# Recognition of a DUF1653 protein by a minibinder

The target is a DUF1653 domain-containing protein.

Target sequence: MLELKNNLGISERKLKYPCIYKHFKGKYYATMGLSKAIDDIENICEIYGKENLIQNRNKYKLVIRHTEREEDIYVYRDLDGNFYHKKEEDTNDLVLYKTLYDDTGIFARPLDMFLEKVDTDKYVNSIQEYRFEEVYK

Starting binder sequence: MSDNTVLIKALVTDKDGKEYNRHALLDLDTGELYVDIPKDGAPIPVIVNGDSAEVGDYKIKISKEPEFKLN

Modelled complex:
């Protein structure tokens, strides 16, 4: 199944982070991590201690712009640096990434959409095969 | 870029003294800094000396504390 997908040109790319990617429209972004959808975010926070999370909540709870919903969502960072979000926000894994060309916020995009190919029917003259391509492999 | 790379703030100053706020990646293992300066092309690595670096006519100052450790 996985080998067949590669043979059909379906994206089997792995997300890399930290990494610099070029968006097919020419701007550069840094990937920061991959947020996993979980059912029980409160248990993750309780495992690492409520008092510690309360005192440092700005470090462990991030407000991140979801590109497809065009809304801000909460993303939680555990003590080991792993990212999580509530399944109610999105059932997909979310790529967390930041613009390099300015000092704006952080974005979240569904993993499959981050890794997908450029729609050549819509963008006929694209020189880039994937919507996001690694700059330094 | 190594797994020991962090996201930091960078202040980029051009030859005329105009300042640009950026974010950059710093590889803590190699000292390589990747910052998007106001010109065409990919952010290319430069070696940081202390808290500063130069790319052509641009001067770069980095924050001493990273905003995130990315791994």
């Amino acid at each position: 199944m996985l080998e067949l997908k590669n043979n059909l040109g379906i994206s089997e790319r792995k997300l890399k982070y930290p990494c610099i990617y070029k968006h097919f429209k020419g701007k550069y972004y840094a990937t920061m991590g991959l947020s996993k959808a979980i059912d029980d975010i409160e248990n993750i926070c309780e495992i690492y201690g409520k008092e510690n999370l309360i005192q440092n909540r700005n470090k462990y709870k991030l407000v991140i712009r979801h590109t497809e919903r065009e809304e801000d969502i909460y993303v939680y960072r555990d003590l080991d640096g792993n990212f999580y979000h509530k399944k109610e926000e999105d059932t997909n894994d979310l790529v967390l990434y930041k613009t390099l060309y300015d000092d704006t916020g952080i974005f979240a995009r569904p993993l499959d959409m981050f890794l997908e190919k450029v729609d050549t029917d819509k963008y006929v003259n694209s020189i880039q095969e994937y919507r996001f391509e690694e700059v330094y492999k | 870029m190594s797994d020991n790379t962090v996201l930091i703030k960078a202040l980029v100053t051009d030859k005329d003294g105009k300042e640009y706020n950026r974010h950059a990646l710093l590889d803590l293992d190699t000292g390589e800094l990747y910052v998007d300066i106001p010109k065409d092309g990919a952010p290319i690595p430069v070696i940081v000396n202390g808290d500063s670096a130069e790319v052509g006519d641009y001067k770069i100052k980095i924050s001493k504390e990273p905003e995130f450790k990315l791994n």

All structures and binding outcomes here are computed predictions, and none is an experimental measurement.

## The strands and their flanking loops

The first mutant makes two changes to the binder, T5I and P43K. In the starting design, T5 rests on target P18, while P43 lies against target Y28 and hydrogen-bonds through its backbone to target Y136. The pair is predicted to be deleterious, so the starting design remains the current lead. No reliable binding mode emerges. Losing a rigid proline may loosen the loop, although the two changes cannot be separated.

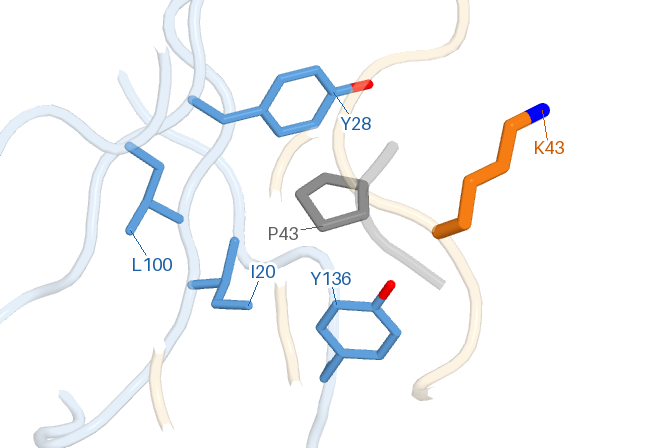
Binder change P43K beside target I20, Y28, L100 and Y136, with the old side chain gray, the new one orange and target residues blue. Here and below, any dashes link polar atoms that lie close in one sampled model; some don't hold up in repeat predictions, and the text doesn't count them.

N21D, R22V and L25F all alter the binder's second strand. N21 touches target D103, R22 contacts target Y101 and bonds to its backbone, and L25 meets target I20 and A30. The result is a predicted loss, with the binder's placement uncertain. Repulsion from target D103, a lost arginine hydrogen bond or crowding by phenylalanine could each contribute.

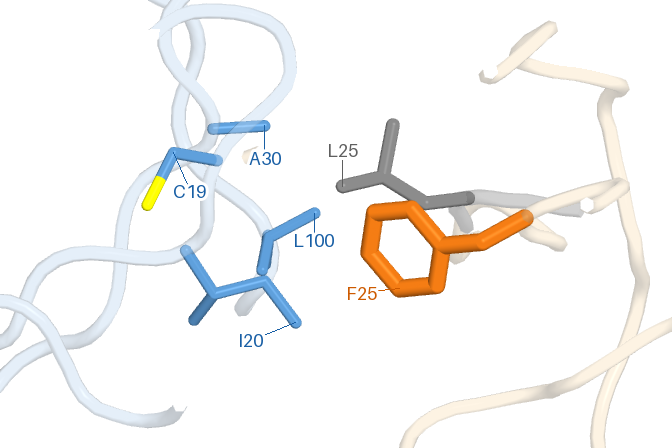
L25F, laid onto the earlier design's pose, with target C19, I20, A30 and L100.

D3K reverses a charge in the binder's N-terminal loop, where the aspartate has no persistent partner on the target. It is predicted to be beneficial and becomes the current lead. The lysine finds no lasting partner either, and binder M1 loses contact with target C19, so the contacts do not explain the gain.

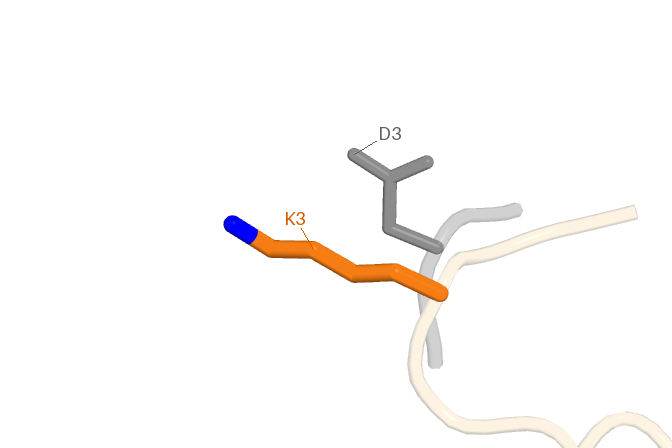
D3K, with no target residue close enough to be drawn.

The next mutant combines A24L, F68I and N71Q. Binder A24 grazes target L100; F68, on the seventh strand, lies against target M32, L62 and I106; and the terminal N71 touches target Y17. A large predicted loss follows, and the complex cannot be modelled with confidence. A short, β-branched isoleucine may fail to reach across the hydrophobic patch, but the other changes could also be responsible.

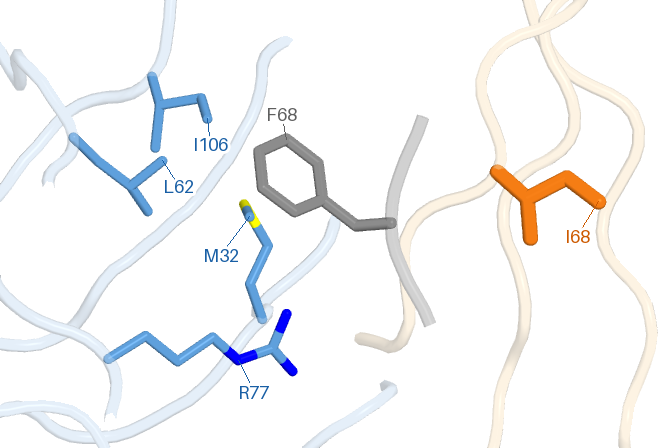
F68I, laid onto the earlier design's pose, with target M32, L62, R77 and I106.

## The loop facing target Y28

T5I returns alongside R22I and A42D. Binder T5 touches target P18, R22 engages target Y101, and the loop residue A42 sits against target Y28, bonding to it through the binder backbone. This mutant is predicted to be deleterious. I5 keeps its partner, while I22 touches target Y101 and D102 but lacks the arginine's hydrogen bond. D42 contacts target Y28 and V135 and now bonds to Y28 through its side chain. Binder H23 also gains hydrogen bonding to target D102. The new polar contacts may not repay the cost of removing arginine or partly burying a carboxylate.

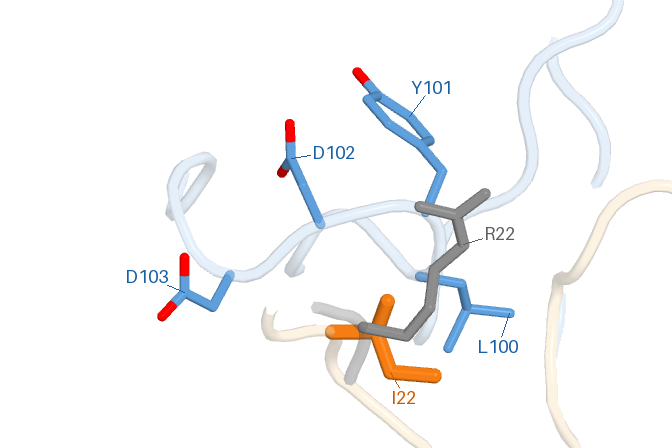
R22I with target L100, Y101, D102 and D103.

A42Y alone puts a large aromatic ring in place of the methyl group beside target Y28. The outcome is a predicted loss. Tyrosine touches target Y28 and V135, and the backbone hydrogen bond disappears. Its bulk may be a poor fit for this loop.

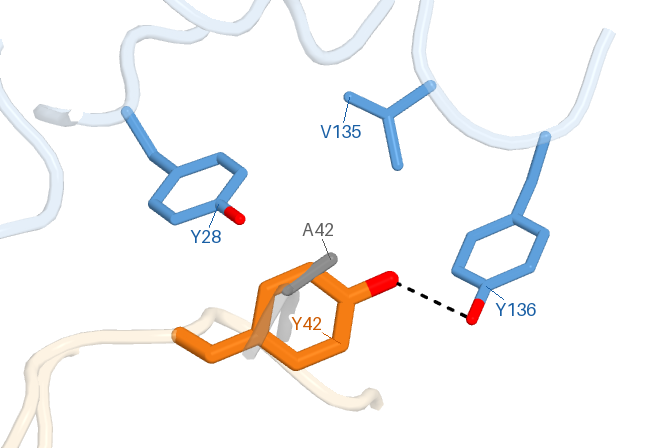
A42Y with target Y28, V135 and Y136.

N21M and A42S replace binder residues that touch target D103 and Y28, respectively. Together they are predicted to be deleterious. Both keep those partners, but S42 lacks the backbone hydrogen bond, and binder H23 forms new bonds to target T99. A polar hydroxyl may suit the aromatic surface of target Y28 less well than a nonpolar group, though methionine could share the blame.

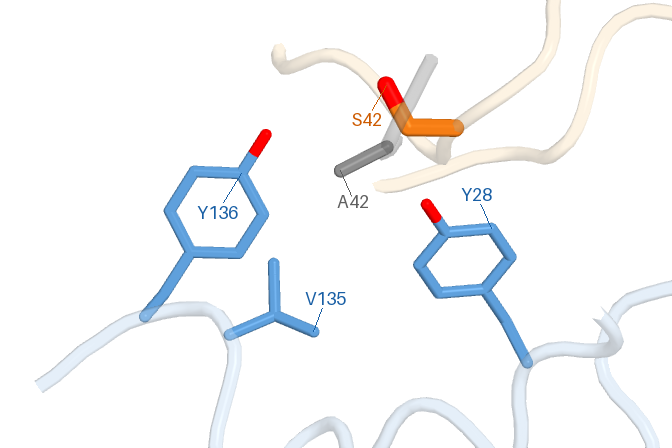
A42S with target Y28, V135 and Y136.

A42P, I62V and F68Y are introduced together. Binder A42 leans on and bonds to target Y28, I62 on the sixth strand has no regular target contact, and F68 covers target M32, L62 and I106. The combination gives a predicted gain, and all three changes join D3K in the current lead. P42 touches target Y28 and V135, V62 stays out of contact, and Y68 keeps the phenylalanine's partners. The backbone hydrogen bond at position 42 is again absent, so it appears dispensable. Proline may help by stiffening the loop with a compact nonpolar ring, but no single change can be credited.

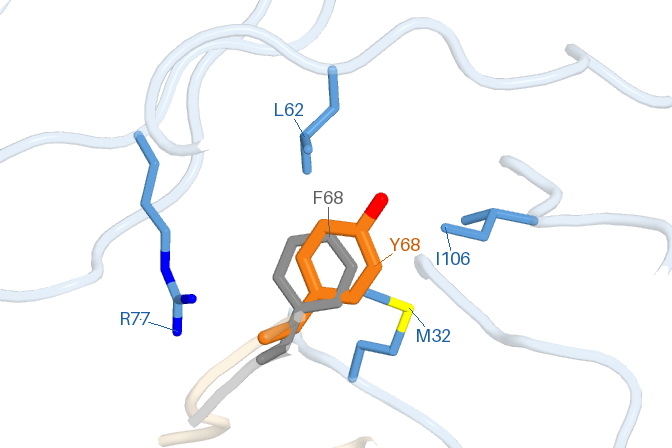
F68Y with target M32, L62, R77 and I106.

## The sheet face and its rim

L7K alters the binder's first strand, where leucine contacts target M32 and K98. It is predicted to be strongly deleterious, leaving no dependable model of the complex. The likely reason is that it places a positive charge between a hydrophobic methionine and another lysine, incurring both desolvation and repulsion.

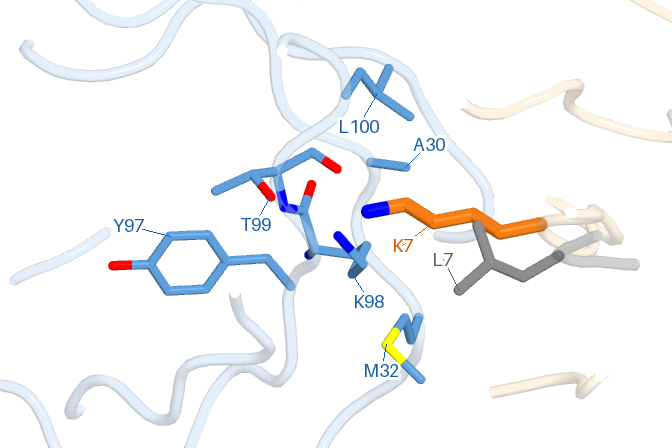
L7K, laid onto the earlier design's pose, with target residues including A30, M32, K98 and L100.

Another mutant carries Y34E, D36Y and Y58L. Binder Y34, on the third strand, touches target I20 and Y136; the loop residue D36 meets target L100 and Y101; and Y58 has no consistent target contact. The predicted loss is large, and no well-defined binding mode remains. Exchanging an aromatic ring for a carboxylate beside hydrophobic residues is a plausible cause, as is added bulk at position 36.

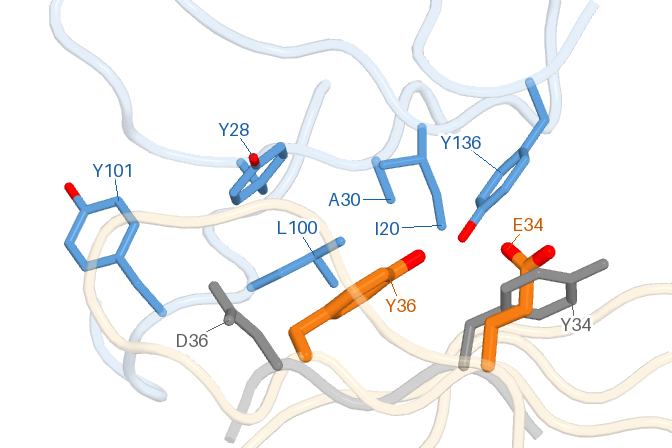
D36Y and Y34E, laid onto the earlier design's pose, with target residues including I20, L100, Y101 and Y136.

G41L adds a side chain to a binder loop residue that only brushes target Y28. The change is predicted to be deleterious. Leucine makes no fuller contact, and although binder P45 gains target Y136, binder P42 loses target V135 and binder N21 loses target D103. Glycine may permit a loop shape that leucine disfavors.

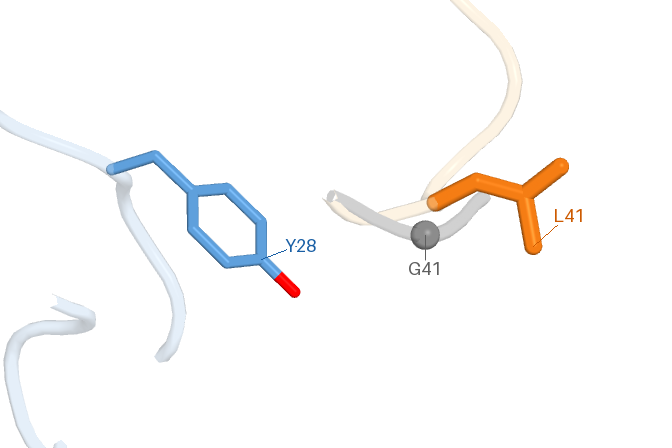
G41L with target Y28.

K3I, L25W and I44F involve both the rim and the sheet. Binder K3 and I44 make only glancing contact with target P18 and Y136, respectively, whereas L25 sits against target I20 and A30. The mutant shows a large predicted loss. I3 has no stable contact and F44 remains marginal. W25 keeps target A30 but trades I20 for P18 and M32, suggesting that the indole is too big for the leucine's place. Removing the previously beneficial lysine may add to the cost.

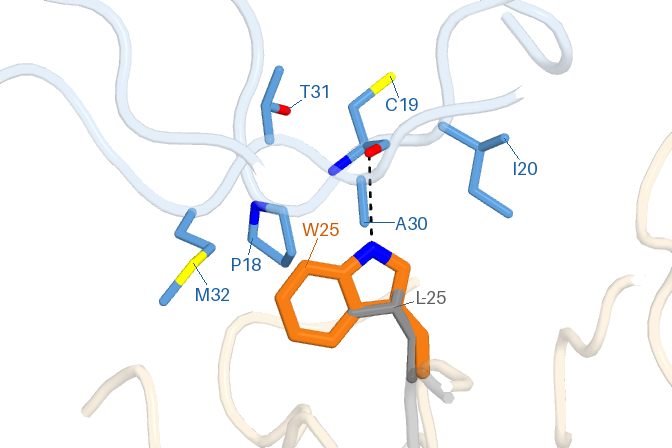
L25W with target residues including P18, I20, A30 and M32.

P42A restores the original alanine, accompanied by I44W and K69R. In the current lead, P42 touches target Y28 and V135, I44 skims target Y136, and the backbone of K69 bonds to target R77. This set is predicted to be deleterious. A42 regains its hydrogen bond to target Y28 but loses V135, W44 settles against target Y136, and R69 preserves the backbone bond. The result fits a preference for proline at 42 without isolating it.

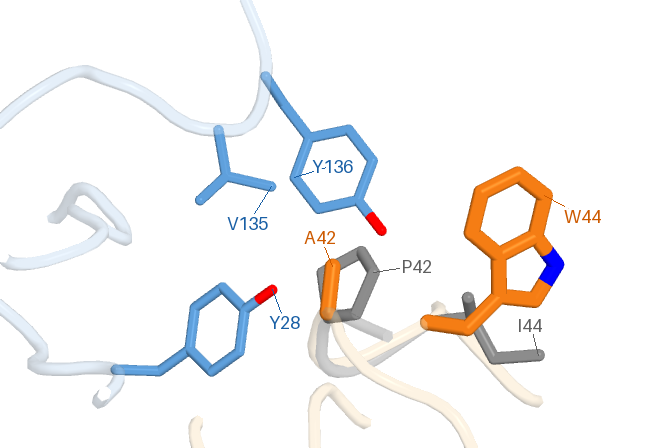
P42A and I44W with target Y28, V135 and Y136.

L7K is next paired with D36N. Binder L7 contacts target M32 and K98, and D36 contacts target L100 and Y101. A large predicted loss results, with no trustworthy placement of the binder. Since L7K behaves this way alone, the mutant says little about asparagine at 36.

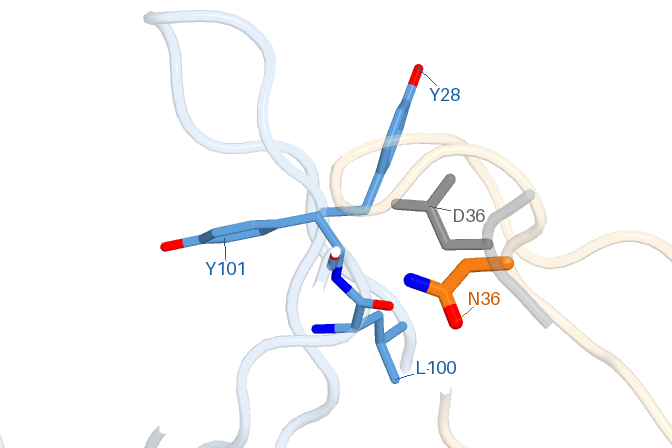
D36N, laid onto the earlier design's pose, with target Y28, L100 and Y101.

## The chain ends and the surface around target L100

S2V changes a residue near the binder's N-terminus that scarcely reaches target P18. It is predicted to be neutral and is not carried forward. Valine makes no sustained contact, suggesting that this position contributes little.

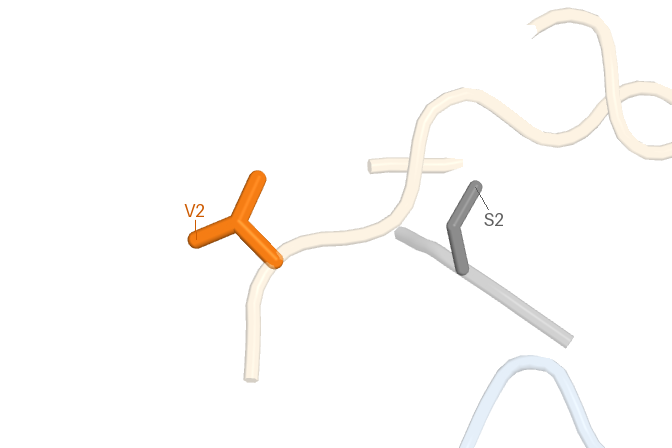
S2V, with the old binder laid onto the new pose and no target residue close enough to be drawn.

D36N and Y68M act at separate sites: binder D36 lies against target L100 and Y101, and Y68 against target M32, L62 and I106. The pair is predicted to be beneficial, and both changes enter the current lead. N36 retains target Y101, while M68 keeps target M32 and L62 and reaches F83 in place of I106. Target L100 now contacts binder H23 and L25, forming a backbone-to-backbone hydrogen bond with H23. In exchange, binder N21, H23 and L25 release target D103, K98 and I20, respectively. A flexible methionine may fit the hydrophobic patch better, and removing a charge near target L100 may ease its burial; their separate effects are unknown.

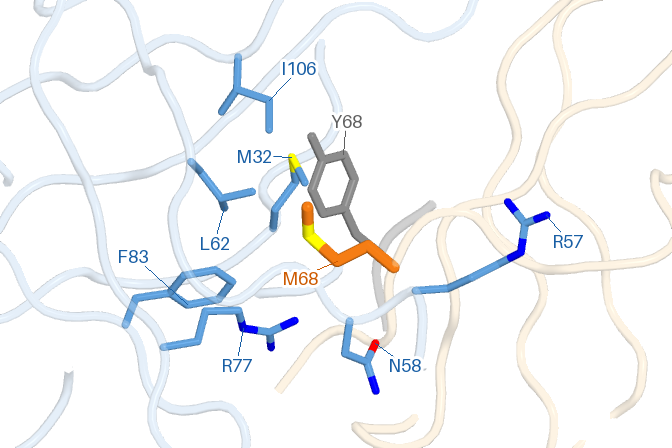
Y68M with target residues including M32, L62, F83 and I106.

L25A, Y34F and G41I are then combined. Binder L25 touches target A30 and L100, Y34 touches target Y136, and G41 is in faint contact with target Y28. The mutant is predicted to be strongly deleterious, and its binding mode is unresolved. Alanine may leave a cavity, and replacing G41 has already been unfavorable with leucine. The role of the tyrosine hydroxyl cannot be separated from these effects.

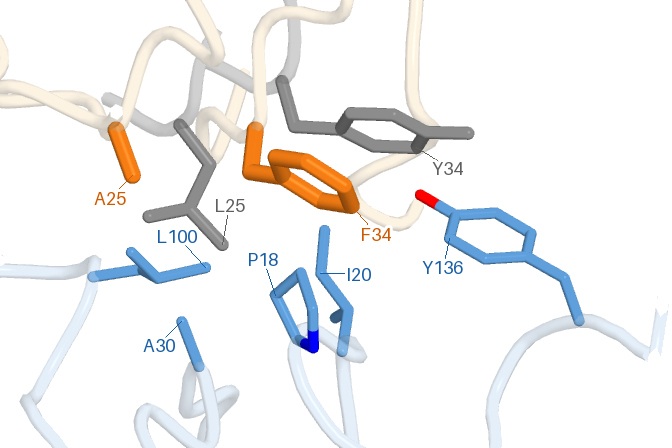
Y34F and L25A with target P18, I20, A30, L100 and Y136.

## The interface as a whole

The best design carries D3K, D36N, A42P, I62V and F68M relative to the start. It shows a large predicted gain, and its interface is modelled with confidence.

Final binder sequence: MSKNTVLIKALVTDKDGKEYNRHALLDLDTGELYVNIPKDGPPIPVIVNGDSAEVGDYKIKVSKEPEMKLN

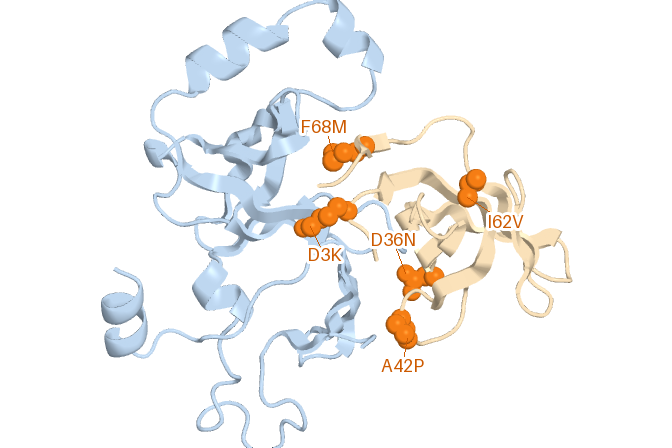
The final complex, with the target pale blue, the binder pale orange and side chains that differ from the start as orange spheres.

The predictions favor a binder that presents moderately sized hydrophobic residues on its strands: L7 against target K98, and L25 against target A30 and L100. At binder position 68, methionine or an aromatic ring covers target M32 and L62, with methionine present in the best design. Binder Y34 supplies an aromatic contact with target Y136.

In the loop facing target Y28, the favored sequence is G41, P42 and P43, combining backbone freedom with compact nonpolar rings. Around these contacts, the best design has an uncharged N36 and a hydrogen-bonding R22 at target Y101, and K3 now bonds to the backbone of target Y17. Binder H23 and K69 add hydrogen bonds through their backbones.

The predictions argue most directly against lysine at binder position 7, leucine at 41 and tyrosine at 42. With less certainty, because the changes come in groups, they also disfavor enlarging or shrinking L25, charge at 34 or 43, polar residues at 42 and β-branching at 68.